The target was a chitinase from the bacterial family Aeromonadaceae. Its site combined a few positively charged side chains on beta strands with loops rich in aromatic and charged residues, and the design facing it was a helical minibinder of 87 residues. All structures and binding effects described here were computed, not measured.

Target sequence: MLKRTLLVAAMLSCLQPAFADDDSAQTRALFLRGEMNNWEAPAAAKMTVQATDLLSVKTQLQASHGAYKFKIADEKWKSDTTYGQFDPTSKVESGKPVVVKAGYQWGDMKFTPAADGSYTFTLDRRDPAKVIVTVSKD

Starting binder sequence: SKAKMAYLFIKDLVQKYINENPEDAKEGKEFLKKLETSYKEFAKISDDPEGFKDYLIKNLSPEQEKFLNKVFEADGSAMVKFRKLLQ

Predicted starting complex, target first:
Amino acid sequence: MLKRTLLVAAMLSCLQPAFADDDSAQTRALFLRGEMNNWEAPAAAKMTVQATDLLSVKTQLQASHGAYKFKIADEKWKSDTTYGQFDPTSKVESGKPVVVKAGYQWGDMKFTPAADGSYTFTLDRRDPAKVIVTVSKD
Amino acid sequence: SKAKMAYLFIKDLVQKYINENPEDAKEGKEFLKKLETSYKEFAKISDDPEGFKDYLIKNLSPEQEKFLNKVFEADGSAMVKFRKLLQ
Repeated sequence: MLKRTLLVAAMLSCLQPAFADDDSAQTRALFLRGEMNNWEAPAAAKMTVQATDLLSVKTQLQASHGAYKFKIADEKWKSDTTYGQFDPTSKVESGKPVVVKAGYQWGDMKFTPAADGSYTFTLDRRDPAKVIVTVSKD
Repeated sequence: SKAKMAYLFIKDLVQKYINENPEDAKEGKEFLKKLETSYKEFAKISDDPEGFKDYLIKNLSPEQEKFLNKVFEADGSAMVKFRKLLQ
């Protein structure tokens, strides 16, 4: 099942190039994980690739909840694809980019929606030295 | 107590990791000692499981935090189960 079967299964979704590792930080699926979905990785929280290293997902938030703690992470919480902040007291503000890093497993981000509705969470990894999360109301 | 449940969850997870990765047993046993000491100190002031998690993380060395991350990464269901327990 292991190496051969995994590689064949991965070719259906992620092992398109002959040299590709089927489990790399750049090819691994990422999810919005937080209080909006009990930290799970449901299909609706899967980030959609907008461009190479630019990902986003939309979710409904309720102002009555107050601050939502969240991270952007793969299904298995791997260190190289678990993005957070080193200062967990910082708050993400609507439309204001926040610099994040992989490996901050316990540095949750916080976002407080001012209104009920749909919000877009964006992960921008196009500059590997400056990974950015932005949250904006749709 | 709810903080004790968070402590026991991490203890059991680390013990499972050590059993499966005996080359890390020394590092794991040292971590378990830190974990127990941290819980005993925290339990004097609170039963809040998220408070215990924050207290523990704040007092880990970078090497101990890397070890804990490795433990949680080895079991892909552990982080979600732990975060639900903290509620």

In the starting model, the binder's K53, I57, E65, L68, F72, M79 and F82, from helices 3, 4 and 5, gathered around the target's loop residue W106, and binder N69 formed a hydrogen bond with it. Salt bridges joined binder E50, R83 and K84 to target K69, D108 and E40, respectively. Each mutant was built from the best design so far, initially this one, and compared with it.

The first mutant, K84→E, reversed the charge of a helix 5 lysine that lay against target E40 and formed a salt bridge with it. For this variant, the predicted strength of binding shrank sharply. The binder could not be placed reliably on the target, so its new contacts were unknown, but an attraction to E40 had plausibly become a repulsion.

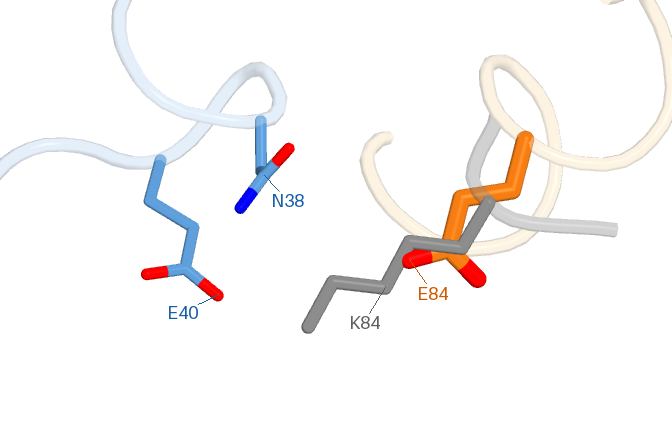
K84→E near target N38 and E40, with the old side chain in gray, the new one in orange and target residues in blue. In every panel, a dashed line is a polar contact in that particular model; the description keeps to bonds found in a majority of the models.

K84→R exchanged the same lysine, the partner of target E40, for arginine. Computed affinity for the target stayed about level with the best design so far. The arginine preserved the salt bridge, suggesting that either positive side chain could serve here, and lysine stayed.

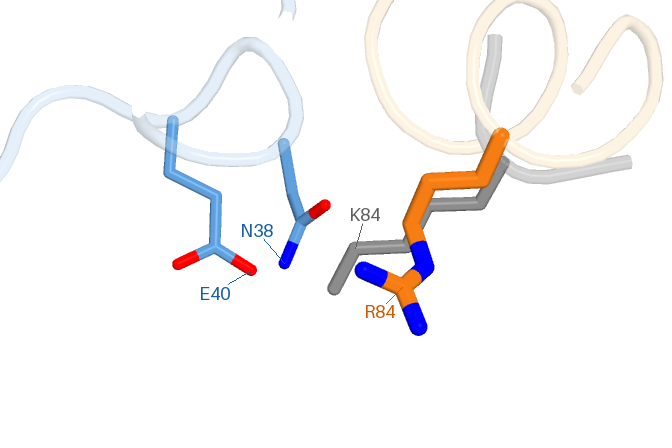
K84→R beside target N38 and E40.

In helix 3, E50→Q replaced the glutamate that paired with K69 on a target strand. After this substitution, the binder was predicted to bind more loosely. Its position on the target became uncertain. Glutamine has nearly the shape of glutamate but no charge, so losing the salt bridge was the likely cost.

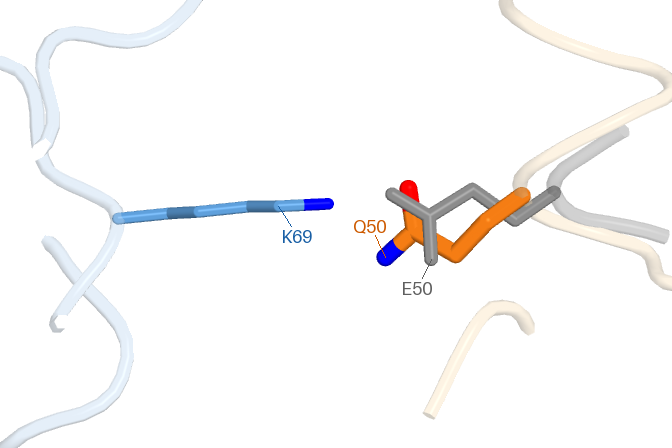
E50→Q beside target K69.

N69→K changed a helix 4 asparagine that touched target Q105 and hydrogen-bonded to W106. This variant was expected to bind far less tightly than the best design so far. No dependable model of the complex emerged. A long, charged lysine may have been unable to reproduce the close polar contact of a short, neutral amide.

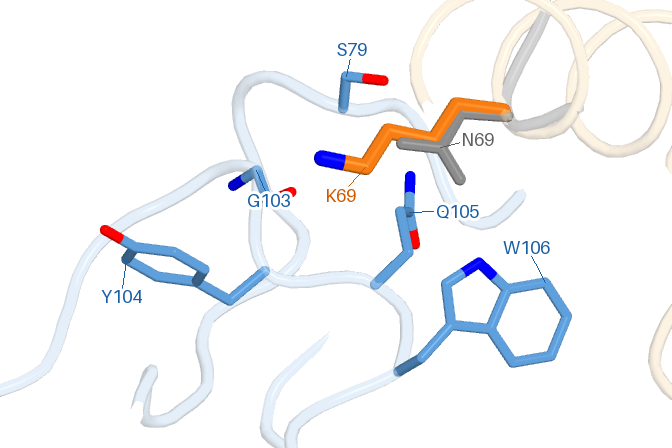
N69→K laid onto the earlier design's pose, with target S79, G103, Y104, Q105 and W106.

M79→L altered the helix 5 methionine that rested against target W77 and W106. In the prediction, the binder bearing leucine engaged the target much less tightly than the best design so far. How it would sit was unresolved. Both side chains are hydrophobic, which pointed to shape: branched leucine probably could not follow flexible methionine's path along the tryptophans.

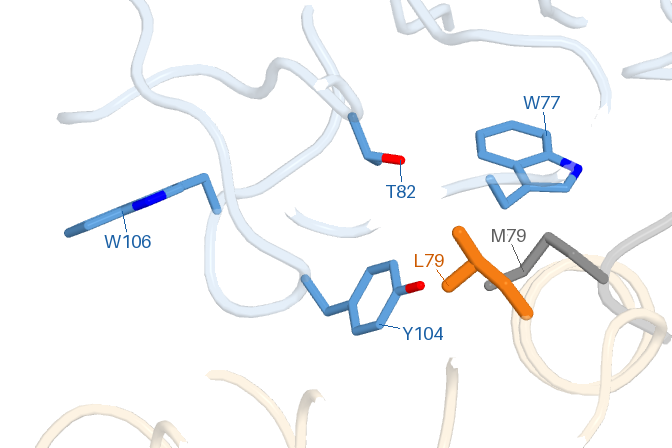
M79→L among target W77, T82, Y104 and W106.

K53→F put an aromatic ring in place of a helix 3 lysine that lay along target W106. The computed strength of binding fell steeply. There was no trustworthy bound arrangement to inspect, but a lysine's slender chain can drape over a tryptophan, and a rigid ring may not have fitted the same space.

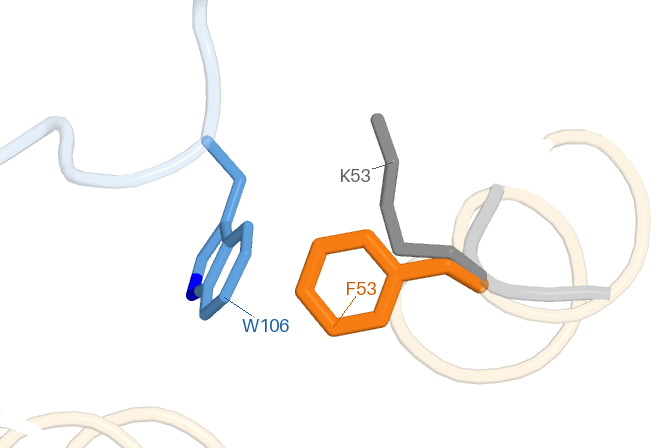
K53→F laid onto the earlier design's pose, with target W106.

V80→K replaced a helix 5 valine that only grazed target R33, N38, W39, E40 and W77. Predicted affinity fell relative to the best design so far. The binder's placement was unclear, though lysine may have been too long for this spot or repelled by target R33.

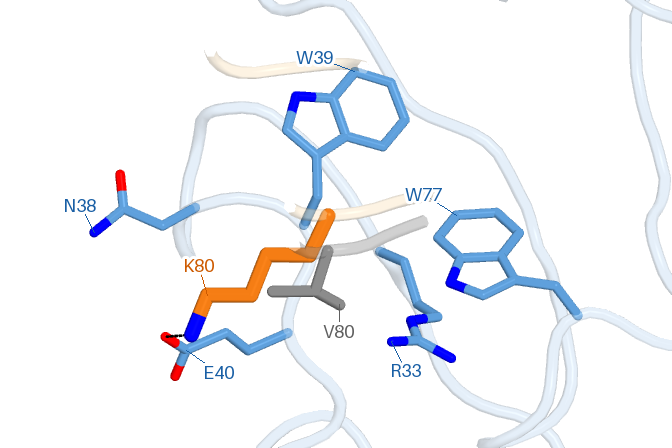
V80→K among target R33, N38, W39, E40 and W77.

F72→W enlarged a helix 4 ring that pressed against target W106. After the substitution, modelled binding was looser. The model did not settle on a convincing complex; perhaps the larger ring crowded the space that the target's tryptophan occupied.

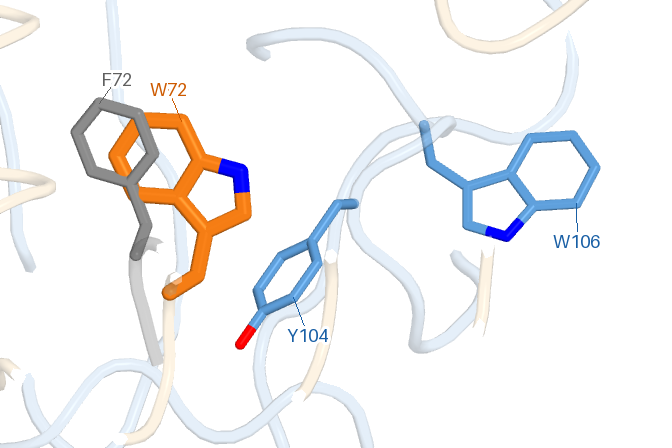
F72→W beside target Y104 and W106.

N69→D swapped the asparagine contacting target Q105 and W106 for an acid of similar size. The variant was expected to bind less tightly than the best design so far. Its contacts could not be read with confidence. Since lysine had also fared badly, the position seemed to prefer a neutral amide to either charge.

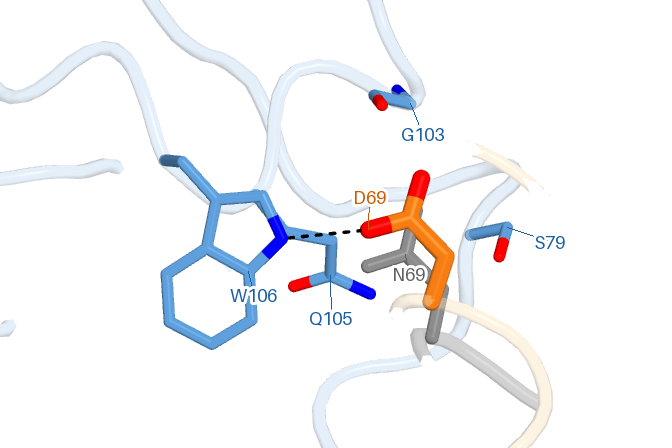
N69→D among target S79, G103, Q105 and W106.

V80→T traded a methyl group for a hydroxyl on the valine that brushed target R33, N38, W39, E40 and W77. The binder bearing threonine was predicted to engage the target far more tightly, and it became the best design so far. T80 formed hydrogen bonds with target R33 and W77 and nestled against W39. The likely advantage was a polar group that reached those partners without added bulk. Subsequent mutants carried T80.

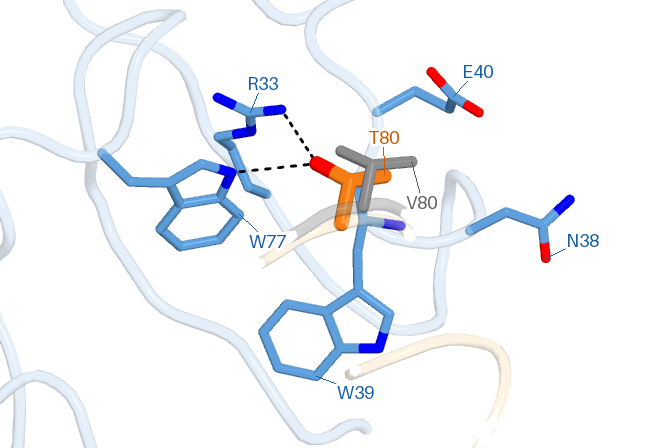
V80→T among target R33, N38, W39, E40 and W77.

T80→W put a large ring system in place of that threonine, with its bonds to target R33 and W77 and its contact with W39. The predicted strength of binding shrank greatly. The tryptophan leaned on target W39 and E40 and hydrogen-bonded to the backbone of N38, but the bonds to R33 and W77 were gone. Elsewhere, binder K53 gained a hydrogen bond to the backbone of target W106, while binder K84 lost its packing against target E40. The new contacts apparently could not replace what the small hydroxyl side chain had supplied.

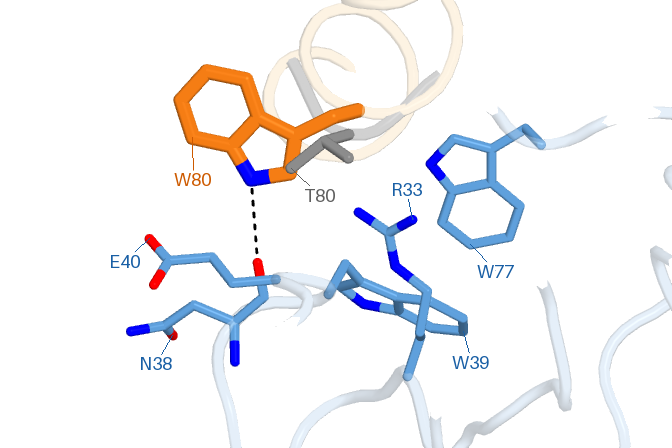
T80→W among target R33, N38, W39, E40 and W77.

E73→S shortened a helix 4 glutamate that lay against target K78 and hydrogen-bonded to both the backbone and side chain of S79. Computed affinity dropped below that of the best design so far. Serine only skimmed target W77, S79 and Q105, although binder M79 picked up a contact with Q105. It was probably too short to keep glutamate's hold on the loop.

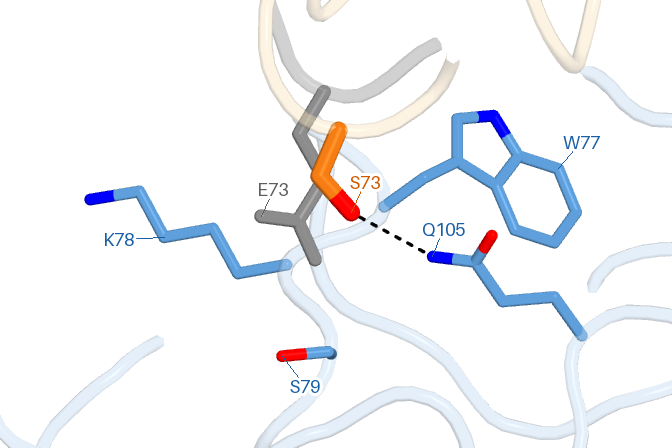
E73→S near target W77, K78, S79 and Q105.

Also in helix 4, E65→M replaced a glutamate touching target W106 with a hydrophobic side chain. After this change, the binder was predicted to bind about as before. Methionine made only glancing contact with W106, suggesting that close packing from this position mattered little. Glutamate was retained.

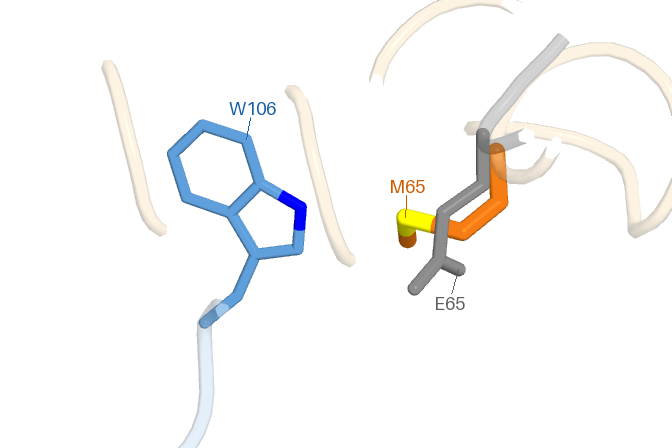
E65→M beside target W106.

K84→L removed the charge from the lysine that now touched target N38 as well as pairing with E40. This variant was expected to bind less tightly than the best design so far. Leucine kept the contact with N38 but lost E40. Together with the glutamate and arginine mutants, this suggested that positive charge was what counted at binder position 84.

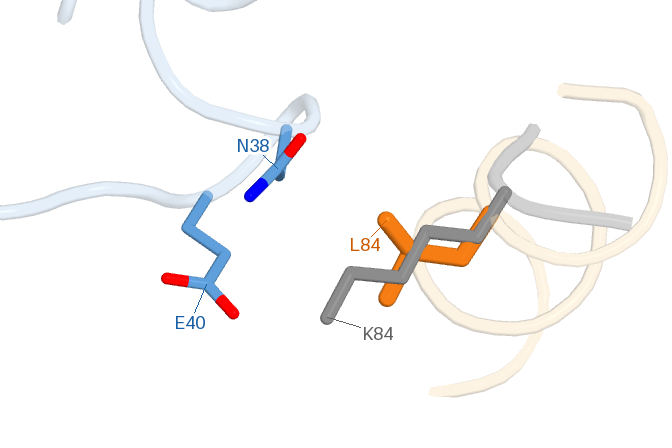
K84→L beside target N38 and E40.

R83→K changed a helix 5 arginine that rested on target W39, formed a salt bridge with D108, hydrogen-bonded to the backbone of Q105 and sat near the like charge of K71. In the prediction, the binder bearing lysine engaged the target more tightly, and it was carried forward as the best design so far. K83 kept the W39 contact and the salt bridge, remained near target K71 and lost the backbone hydrogen bond. These contacts did not explain the gain.

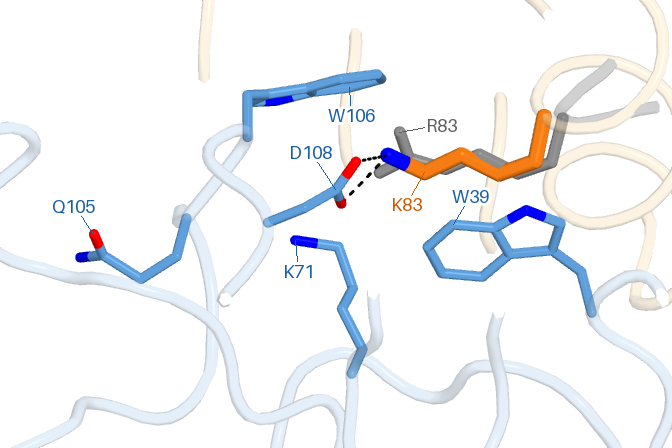
R83→K among target W39, K71, Q105, W106 and D108.

G76→Y added a large side chain to a binder loop glycine that scarcely reached target E75, K76 and W77. The computed strength of binding persisted at about the same level. Tyrosine settled against target K76 and binder E50 gained packing against target K69, while binder E73 lost its packing against target K78. The gains and loss may have offset each other, and glycine stayed.

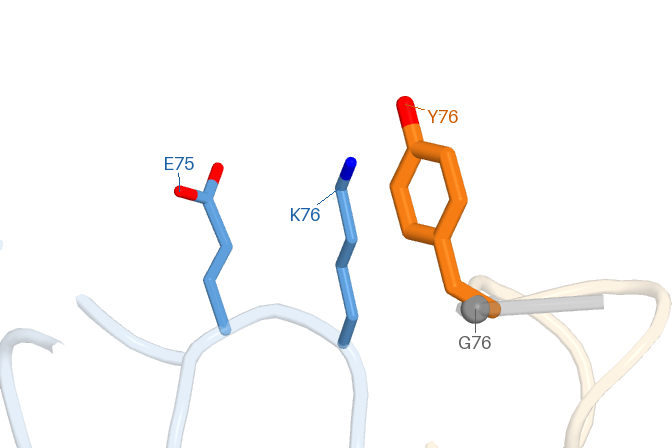
G76→Y near target E75 and K76.

I57→L moved the branch point of a helix 3 side chain in contact with target W106. Predicted affinity stayed roughly level with the best design so far. Leucine also lay against W106, so the position appeared to accept either shape. Isoleucine was kept.

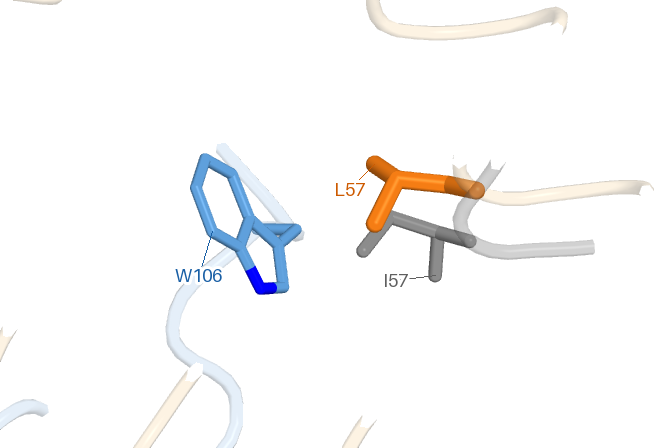
I57→L beside target W106.

The best design overall carried V80→T and R83→K. It was predicted to bind far better than the starting design, and its interface was modelled with confidence.

Final binder sequence: SKAKMAYLFIKDLVQKYINENPEDAKEGKEFLKKLETSYKEFAKISDDPEGFKDYLIKNLSPEQEKFLNKVFEADGSAMTKFKKLLQ

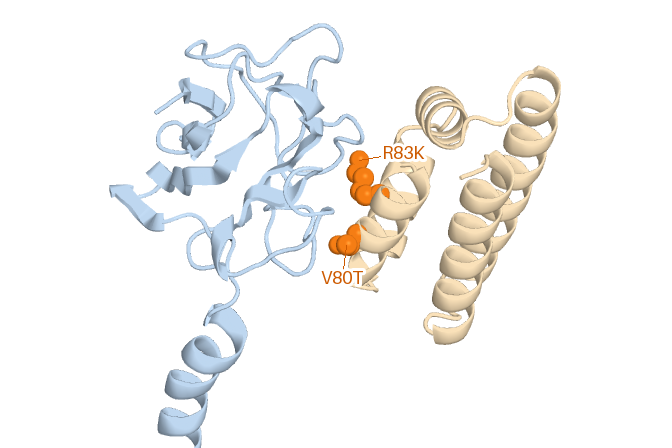
The whole final complex, with the target in pale blue, the binder in pale orange and the side chains changed by V80→T and R83→K as orange spheres.

For this target, the predictions favored a closely fitted pocket around its W106. On the binder, that meant a slender lysine at 53, a neutral asparagine at 69, phenylalanine at 72 and flexible methionine at 79, supported by L68 and F82, which were not varied. Position 57 accepted isoleucine or leucine, and 65 accepted glutamate or methionine. Around the pocket, the predictions favored a small, hydroxyl-bearing threonine at binder position 80 to meet target R33 and W77, and a glutamate at 73 long enough to reach target K78 and S79. They also favored matched charges: an acid at binder position 50 facing target K69, lysine over arginine at 83 facing target D108, and either of those positive residues at 84 facing target E40.

The binder changes to avoid, by these predictions, were added bulk at 53, 72 or 80, branched leucine at 79, a charge at 69, a short side chain at 73, and loss of the complementary charge at 50 or 84.